A lysine, set in a helix beside a stretch of largely nonpolar strands, marked this site on a pyridoxamine 5'-phosphate oxidase family protein from Sphingomonas. The binder was a helical miniprotein of 64 residues.

Target sequence: MDAALTQEVSVEDQAARILDARRVMAISTVRPDGWPQTTIVGYANDGLTIYFIIFRSSQKFANIQHDDRISIAVGEEPRDLRHLEAVYAGAHVFEVTDLKQAEHAWRLLTHRHPNLTQFEVPDKAETALMCANCKHVSVLDYSQGIAGQKTIW

Starting binder: MIKVLRLIREQNEESEKEGRKLYEELRKKKKEMEKNGADSFEYDEVLDMIMLLMLFFLRYKKKN

Modelled complex:
Amino acid sequence: MDAALTQEVSVEDQAARILDARRVMAISTVRPDGWPQTTIVGYANDGLTIYFIIFRSSQKFANIQHDDRISIAVGEEPRDLRHLEAVYAGAHVFEVTDLKQAEHAWRLLTHRHPNLTQFEVPDKAETALMCANCKHVSVLDYSQGIAGQKTIW
Amino acid sequence: MIKVLRLIREQNEESEKEGRKLYEELRKKKKEMEKNGADSFEYDEVLDMIMLLMLFFLRYKKKN
């Protein structure tokens, strides 16, 4: 009856909103010897599907070829705790090869990073367009009180 | 990486000029590391900085 008045927001919608507001994420990849490697990358998202570009020569690209599971963190240090917003996620990552998916991802990336359309992006021999599909999502949103963490499996 | 993230946050004409200079320096560093071999953590940091500068600052780069 009063669904509109409850203003309840799903964890997926909360996560997407926080991802929409940011442009940079930390990702952790697993090296072949088991050491985690954490790096900072720019991104754009469509809900809980995250797109980013990396160099093919990078260790993180090789790590992903070895083990496609990554951990993602998006957020920043707040001025105070009441403004803390963060998304943590486990995801599977693959290189985008489908042309329609690549066109979609490119539009998202250029919208989030508008200068990208005015440059010659390094050719596809040097860079790879990656897609992360989030699986294990936690949202921290203290604007709704300290108990604002929710998790999706 | 701290310098790149600061430049991204400030995003003005001065920081863009500094970012473009840093981009060129990092591209040279990348080639040097590939030639001489480098620690893979350090290599990826350089690559990440290059990519972040491309995404955030190189909006005025000409094709020519």

That lysine, target K60, formed salt bridges with D44 and D48 on the binder's third helix, which continued past target F55 toward H113 and L116. Nothing was measured in a lab: every structure and outcome here was a computed prediction.

## Variant 1: K3 and R59

The swap K3->R changed a first-helix residue with no lasting target contact, and R59->K a tail residue lying against target N115 and F119. Computed binding held about level, and the starting design stayed. Binder K59 rested on target Q118 instead, and binder R27 lost its salt bridge to target E126, apparently at little net cost.

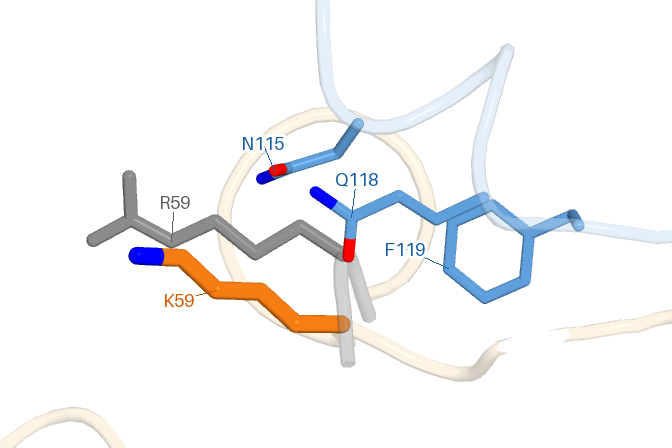
R59->K near target N115, Q118 and F119, with the old side chain gray, the new one orange and target residues blue. Each close-up shows one of several predicted models, with close polar atoms joined by dashes; only those that persist from model to model count as bonds in the text.

## Variant 2: D44 and L55

D44->E lengthened the acid that paired with target K60 and hydrogen-bonded to the backbone of Q59 and K60, while L55->K replaced a third-helix leucine touching target G42, H113 and L116. The modelled interface deteriorated. Both new residues kept those contacts, but binder S40 and F41 lost hold of target R31. The longer acid may have displaced the helix, or the lysine's charge may have suited its patch poorly.

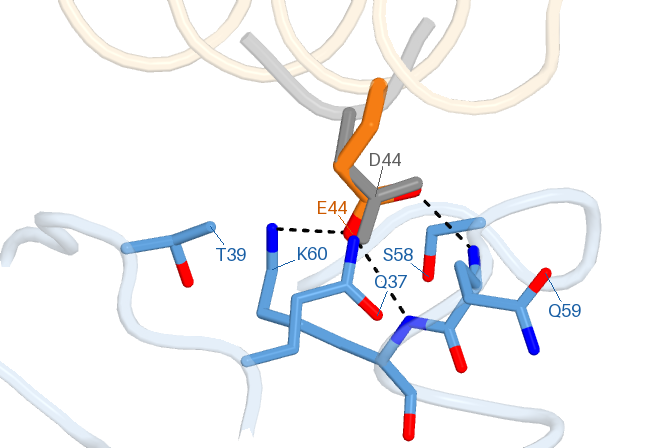
D44->E beside target S58, Q59 and K60.

## Variant 3: F41 and the tail

F41->Y altered a third-helix ring lying on target R31 and Q37. In the tail, L58->I and Y60->D replaced residues that grazed target N115 and F119 respectively, and K63->Y one with no steady partner. By the model, this variant was more likely to bind, and it became the best design so far.

Binder Y41 kept the packing and added a hydrogen bond to target R31, while binder D60 met target Q118. Binder M1, L52 and M54 also gained nonpolar contacts. A hydroxyl plausibly suited the neighbouring arginine, but no swap was tested alone.

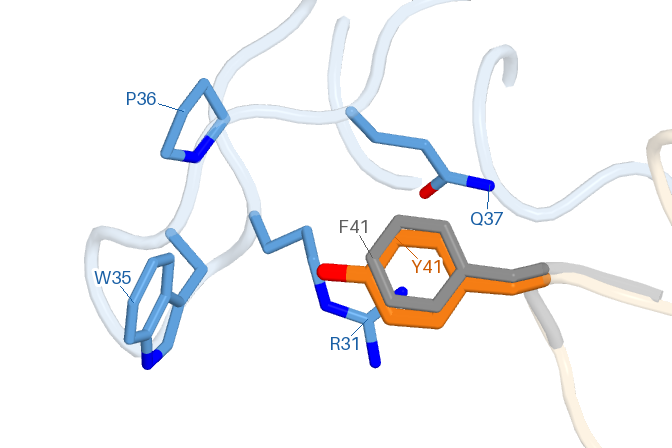
F41->Y among target R31, W35, P36 and Q37.

## Variant 4: M1, K30, E34 and D44

M1->I, K30->H and E34->N changed residues that touched target I40, F55 and, faintly, S57, and D44->N neutralized a partner of target K60. Computed binding went down sharply. Binder I1, H30 and N34 had no steady contacts, and N44 held target Q59 but lost K60. The missing salt bridge was a likely contributor, though inseparable from the other losses.

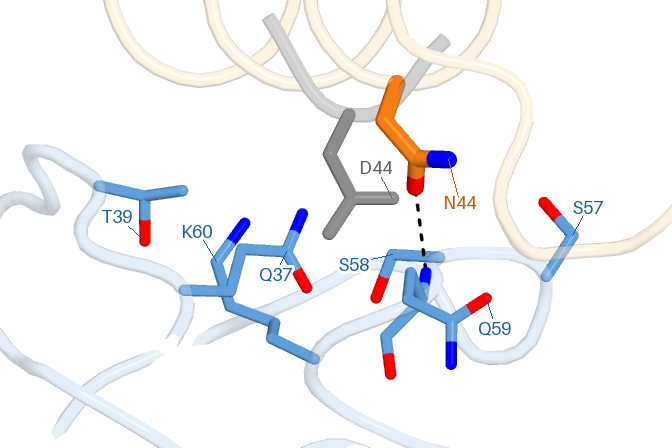
D44->N near target S58, Q59 and K60.

## Variant 5: K30 and R59

K30->R, at a second-helix position resting on target F55, came with R59->K, where the arginine now only brushed target Q118. The pair was expected to enhance affinity and was carried forward. Binder R30 kept target F55 and added a salt bridge to E126, K59 settled on target N115, and Y41 bonded to the backbone of target P36. Arginine's reach and flat charged end may have served both ring and acid, although that swap was not isolated.

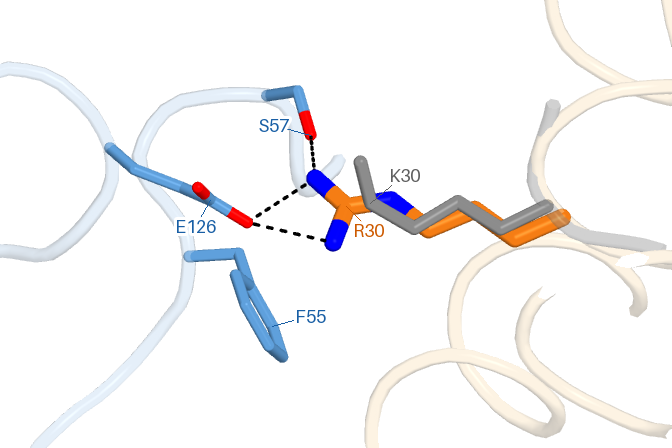
K30->R with target F55, S57 and E126.

## Variant 6: M54

M54->E put an acid where a third-helix methionine lay against target F119. Predicted affinity hardly moved, and methionine stayed. The glutamate only skimmed target F55, N115 and Q118, while binder M51 picked up target I54. This position was probably exposed enough to tolerate a charge.

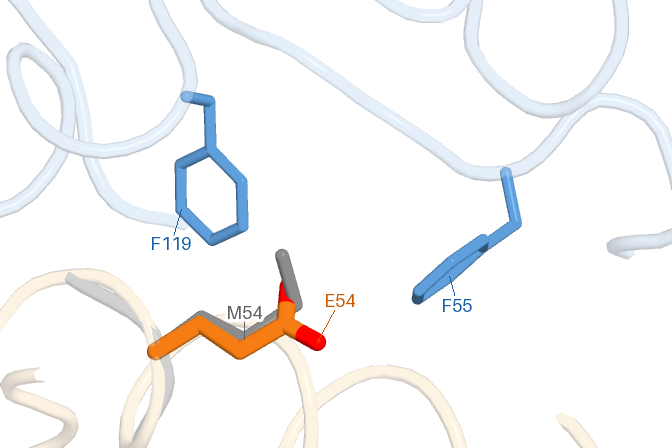
M54->E near target F55 and F119.

## Variant 7: S15

S15->A removed a hydroxyl from a second-helix residue with no stable target contact. The model rated the result far less likely to bind. Alanine made no contact either, yet binder M1 and D48 let go of target I40, Y41 lost its bond to target P36, and D44 gained one to target Q37. The binder may have shifted, but the contacts did not explain why.

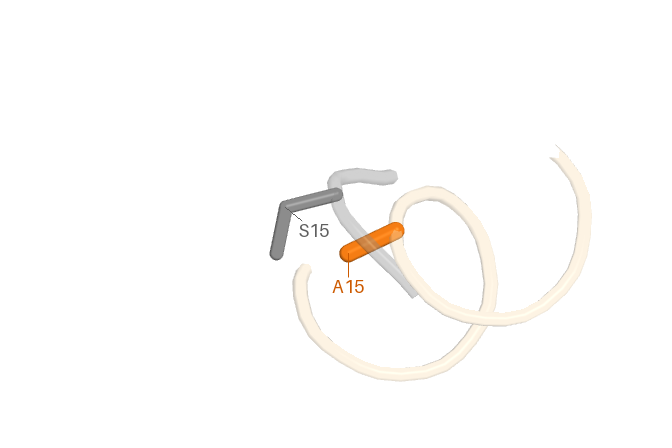
S15->A, with no target residue close enough to draw.

## Variant 8: Y43 and K59

Y43->F trimmed a third-helix tyrosine that leaned on and hydrogen-bonded to target S57, and K59->E reversed a charge beside target N115. Together they were expected to reduce affinity. Binder F43 kept the packing without the bond, and E59 made only glancing contact with target N115 and Q118. Either the lost hydroxyl or the looser tail could have been responsible.

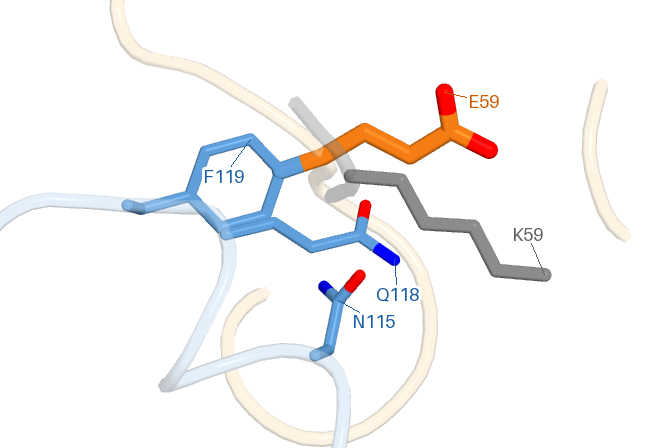
K59->E near target N115, Q118 and F119.

## Variant 9: S40, Y41, I50 and F57

Along the third helix, S40->V and Y41->F changed residues engaging target R31 and Q37, I50->L one on target F55, and F57->L one grazing target N115. The modelled interface deteriorated badly. Binder V40 retained only target Q59 and F41 only target Q37, while L50 lost contact and L57 remained marginal. Stripping the hydroxyls near target R31 was a plausible cause, though not separable from the rest.

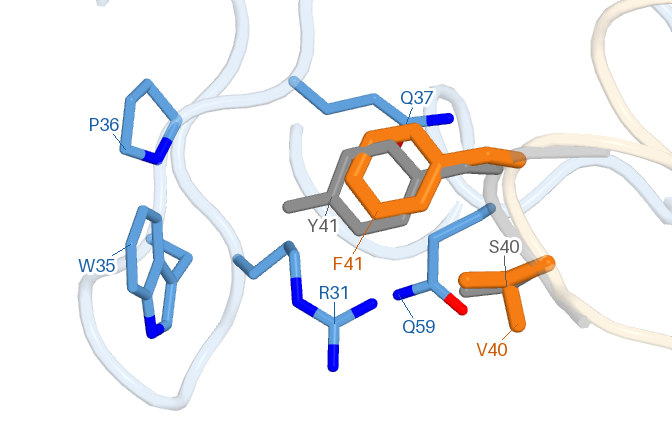
Y41->F and S40->V with target R31, P36, Q37 and Q59.

## Variant 10: D44, L47, F56 and I58

D44->R reversed the charge facing target K60, and L47->D replaced a leucine on target F55 and S58. F56->W enlarged a ring against target R23, V24 and H113, and I58->L changed a residue whose backbone bonded to target Q118. Computed binding fell steeply, and the model could not place the binder reliably. Repulsion from the lysine and an acid against an aromatic ring were both reasonable suspects.

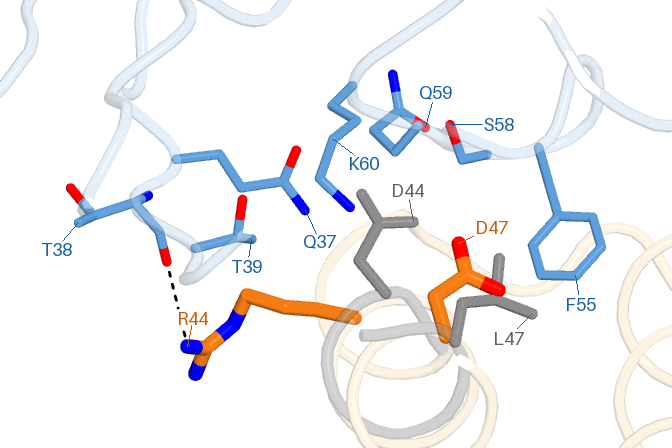
D44->R and L47->D near target F55, S58, Q59 and K60.

## Variant 11: K3

K3->R returned alone, at a position still lacking a steady target partner. The variant was about as likely to bind, by the model, and was not kept. The arginine also stayed clear of the target, which probably explained the indifference, although the backbone of binder K61 gained a bond to target Q118.

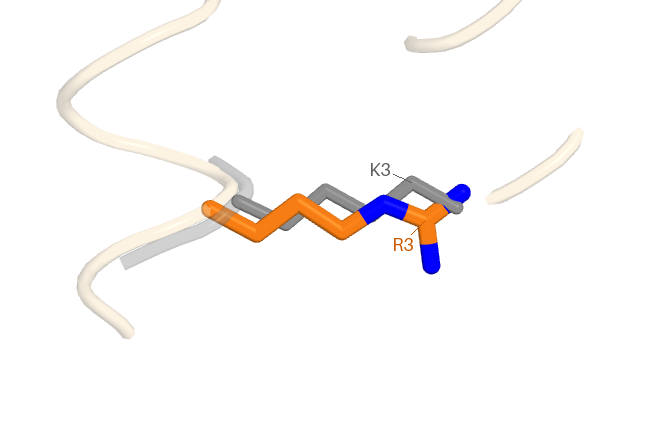
K3->R, with no target residue within drawing range.

## Variant 12: D44 and L55

D44->M removed the acid at target Q59 and K60, and L55->N made the residue on target H113 and L116 polar. A large drop in predicted affinity followed, with no trustworthy placement of the binder. Giving up a charged anchor and a nonpolar one together may have loosened both ends of the helix.

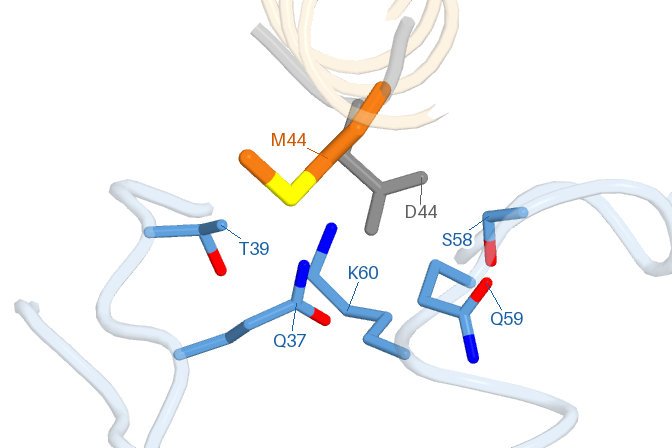
D44->M beside target S58, Q59 and K60.

## Variant 13: Y43

Y43->L replaced both the ring and the hydroxyl that met target S57. This made the design much less likely to bind, by the model. Leucine found no steady partner, and binder S40, Y41 and D48 lost hydrogen bonds to target R31, P36 and I40 respectively, despite new contacts elsewhere. The tyrosine seemed to help seat this whole stretch of helix.

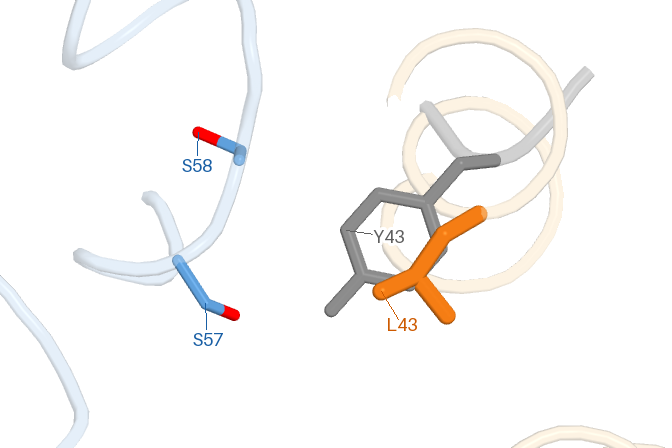
Y43->L next to target S57 and S58.

## Variant 14: S40

S40->Q lengthened a serine that hydrogen-bonded to target R31, bonded through its backbone to Q37 and touched Q59. Computed binding went far down. Only the contact with target Q59 survived, and although binder Y41 took up a bond to target R31, it lost the one to P36. Polarity alone was evidently insufficient, and glutamine was probably too large.

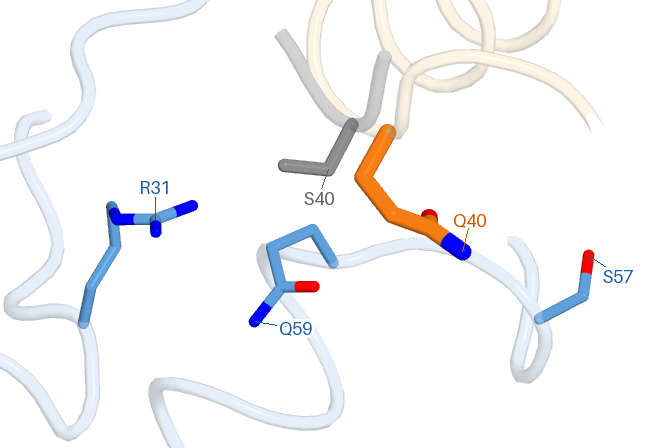
S40->Q with target R31, S57 and Q59.

## Variant 15: R20

R20->P placed a proline in the second helix, at a position with no regular target contact. The modelled interface improved, making this the best design so far. Proline stayed off the target too. Binder M54 gained target L116 and K61 a backbone bond to target Q118, while F56 lost target H113 and N115, and K59 lost target N115. Proline often bends or breaks helices and may have adjusted the fold, but the contacts gave no clear explanation.

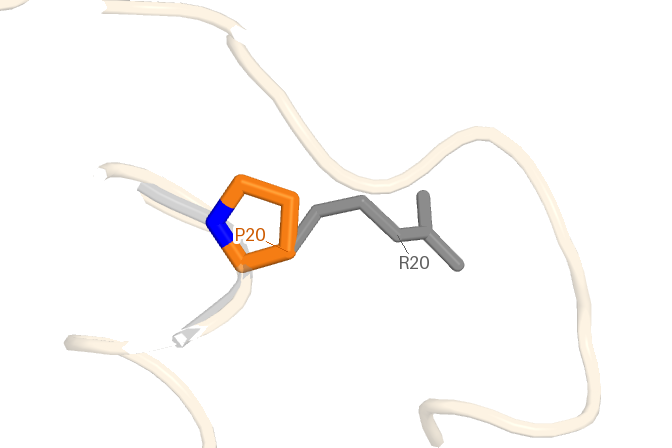
R20->P, with no target residue near enough to show.

## Variant 16: M1

M1->Y put a ring at the binder's N-terminus, where methionine lay on target I40. The swap was expected to reduce affinity greatly. Tyrosine kept that packing and bonded to the backbone of target I40, but binder D48 lost its own bond there. The new bond may have displaced a more useful one.

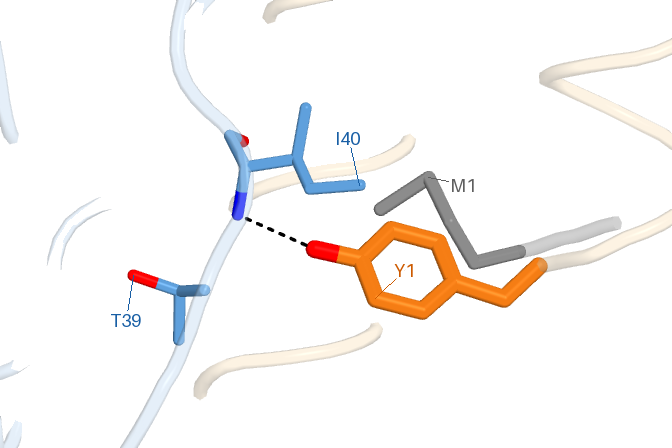
M1->Y beside target T39 and I40.

## Variant 17: L52

L52->T shortened a third-helix leucine nestled against target V24 and I40. Computed binding went down. Threonine scarcely reached target I40, and binder D48 again lost its bond to that residue's backbone. A small polar side chain probably covered this greasy patch too poorly.

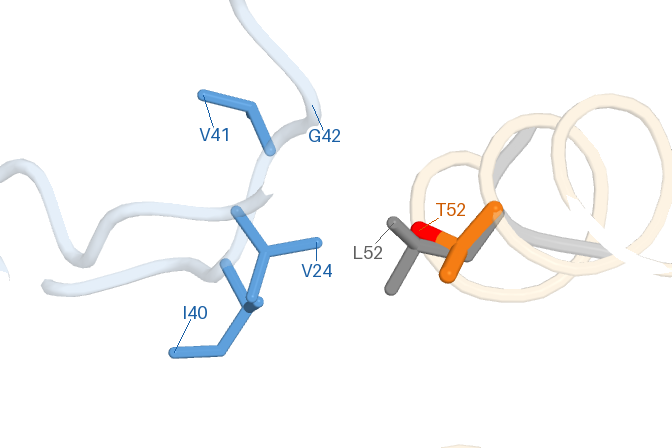
L52->T near target V24, I40, V41 and G42.

## Variant 18: N64

N64->S shortened the binder's C-terminal residue, which hydrogen-bonded to target Q118. Modelled affinity was essentially unchanged, and asparagine stayed. Serine made no lasting contact, suggesting that a bond from the end of the chain was worth little.

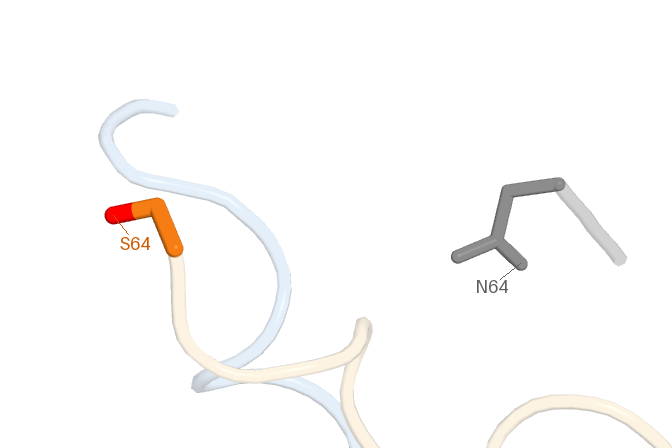
N64->S, with the old binder laid onto the new pose and no target residue close enough to draw.

## What the predictions favored

The best design overall was variant 15, far more likely to bind than the start, by the model. It carried R20->P, K30->R, F41->Y, L58->I, R59->K, Y60->D and K63->Y.

Final binder: MIKVLRLIREQNEESEKEGPKLYEELRKKRKEMEKNGADSYEYDEVLDMIMLLMLFFIKDKKYN

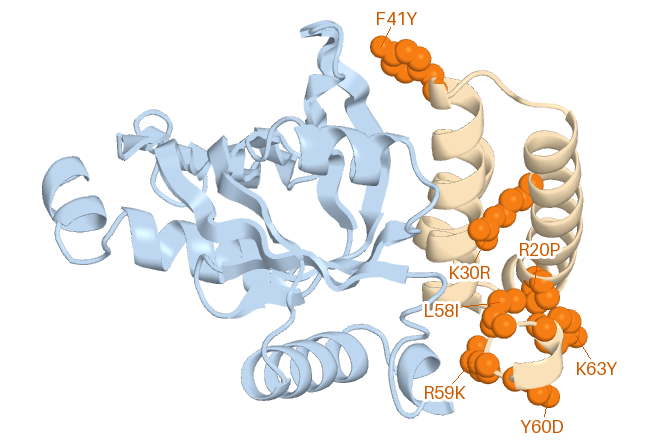
The final complex, with the target pale blue, the binder pale orange and side chains that differ from the start as orange spheres.

The predictions favored a closely fitted polar cluster early in the binder's third helix. It had a small serine at 40 for target R31, tyrosine at 41 for target R31, P36 and Q37, tyrosine at 43 for target S57, and aspartates at 44 and 48 for target K60. Single swaps supported binder S40 and Y43 most directly. Every variant that replaced D44 lowered computed binding, though each carried other swaps.

Beyond that cluster, the favored side chains were mostly nonpolar: binder L47 and M51 on target F55, L52 on target V24 and I40, L55 on target H113 and L116, and F56 on target R23 and V24. Binder R30 linked target F55 and E126 from the second helix. Binder positions 3, 54 and 64 tolerated the swaps tried, whereas 15 and 20 mattered without touching the target.

The predictions argued against glutamine at binder position 40, leucine at 43, threonine at 52, tyrosine at 1 and alanine at 15. Each of these cost the hydrogen bond from binder D48 to the backbone of target I40, which made its loss a useful warning that the helix might be poorly seated.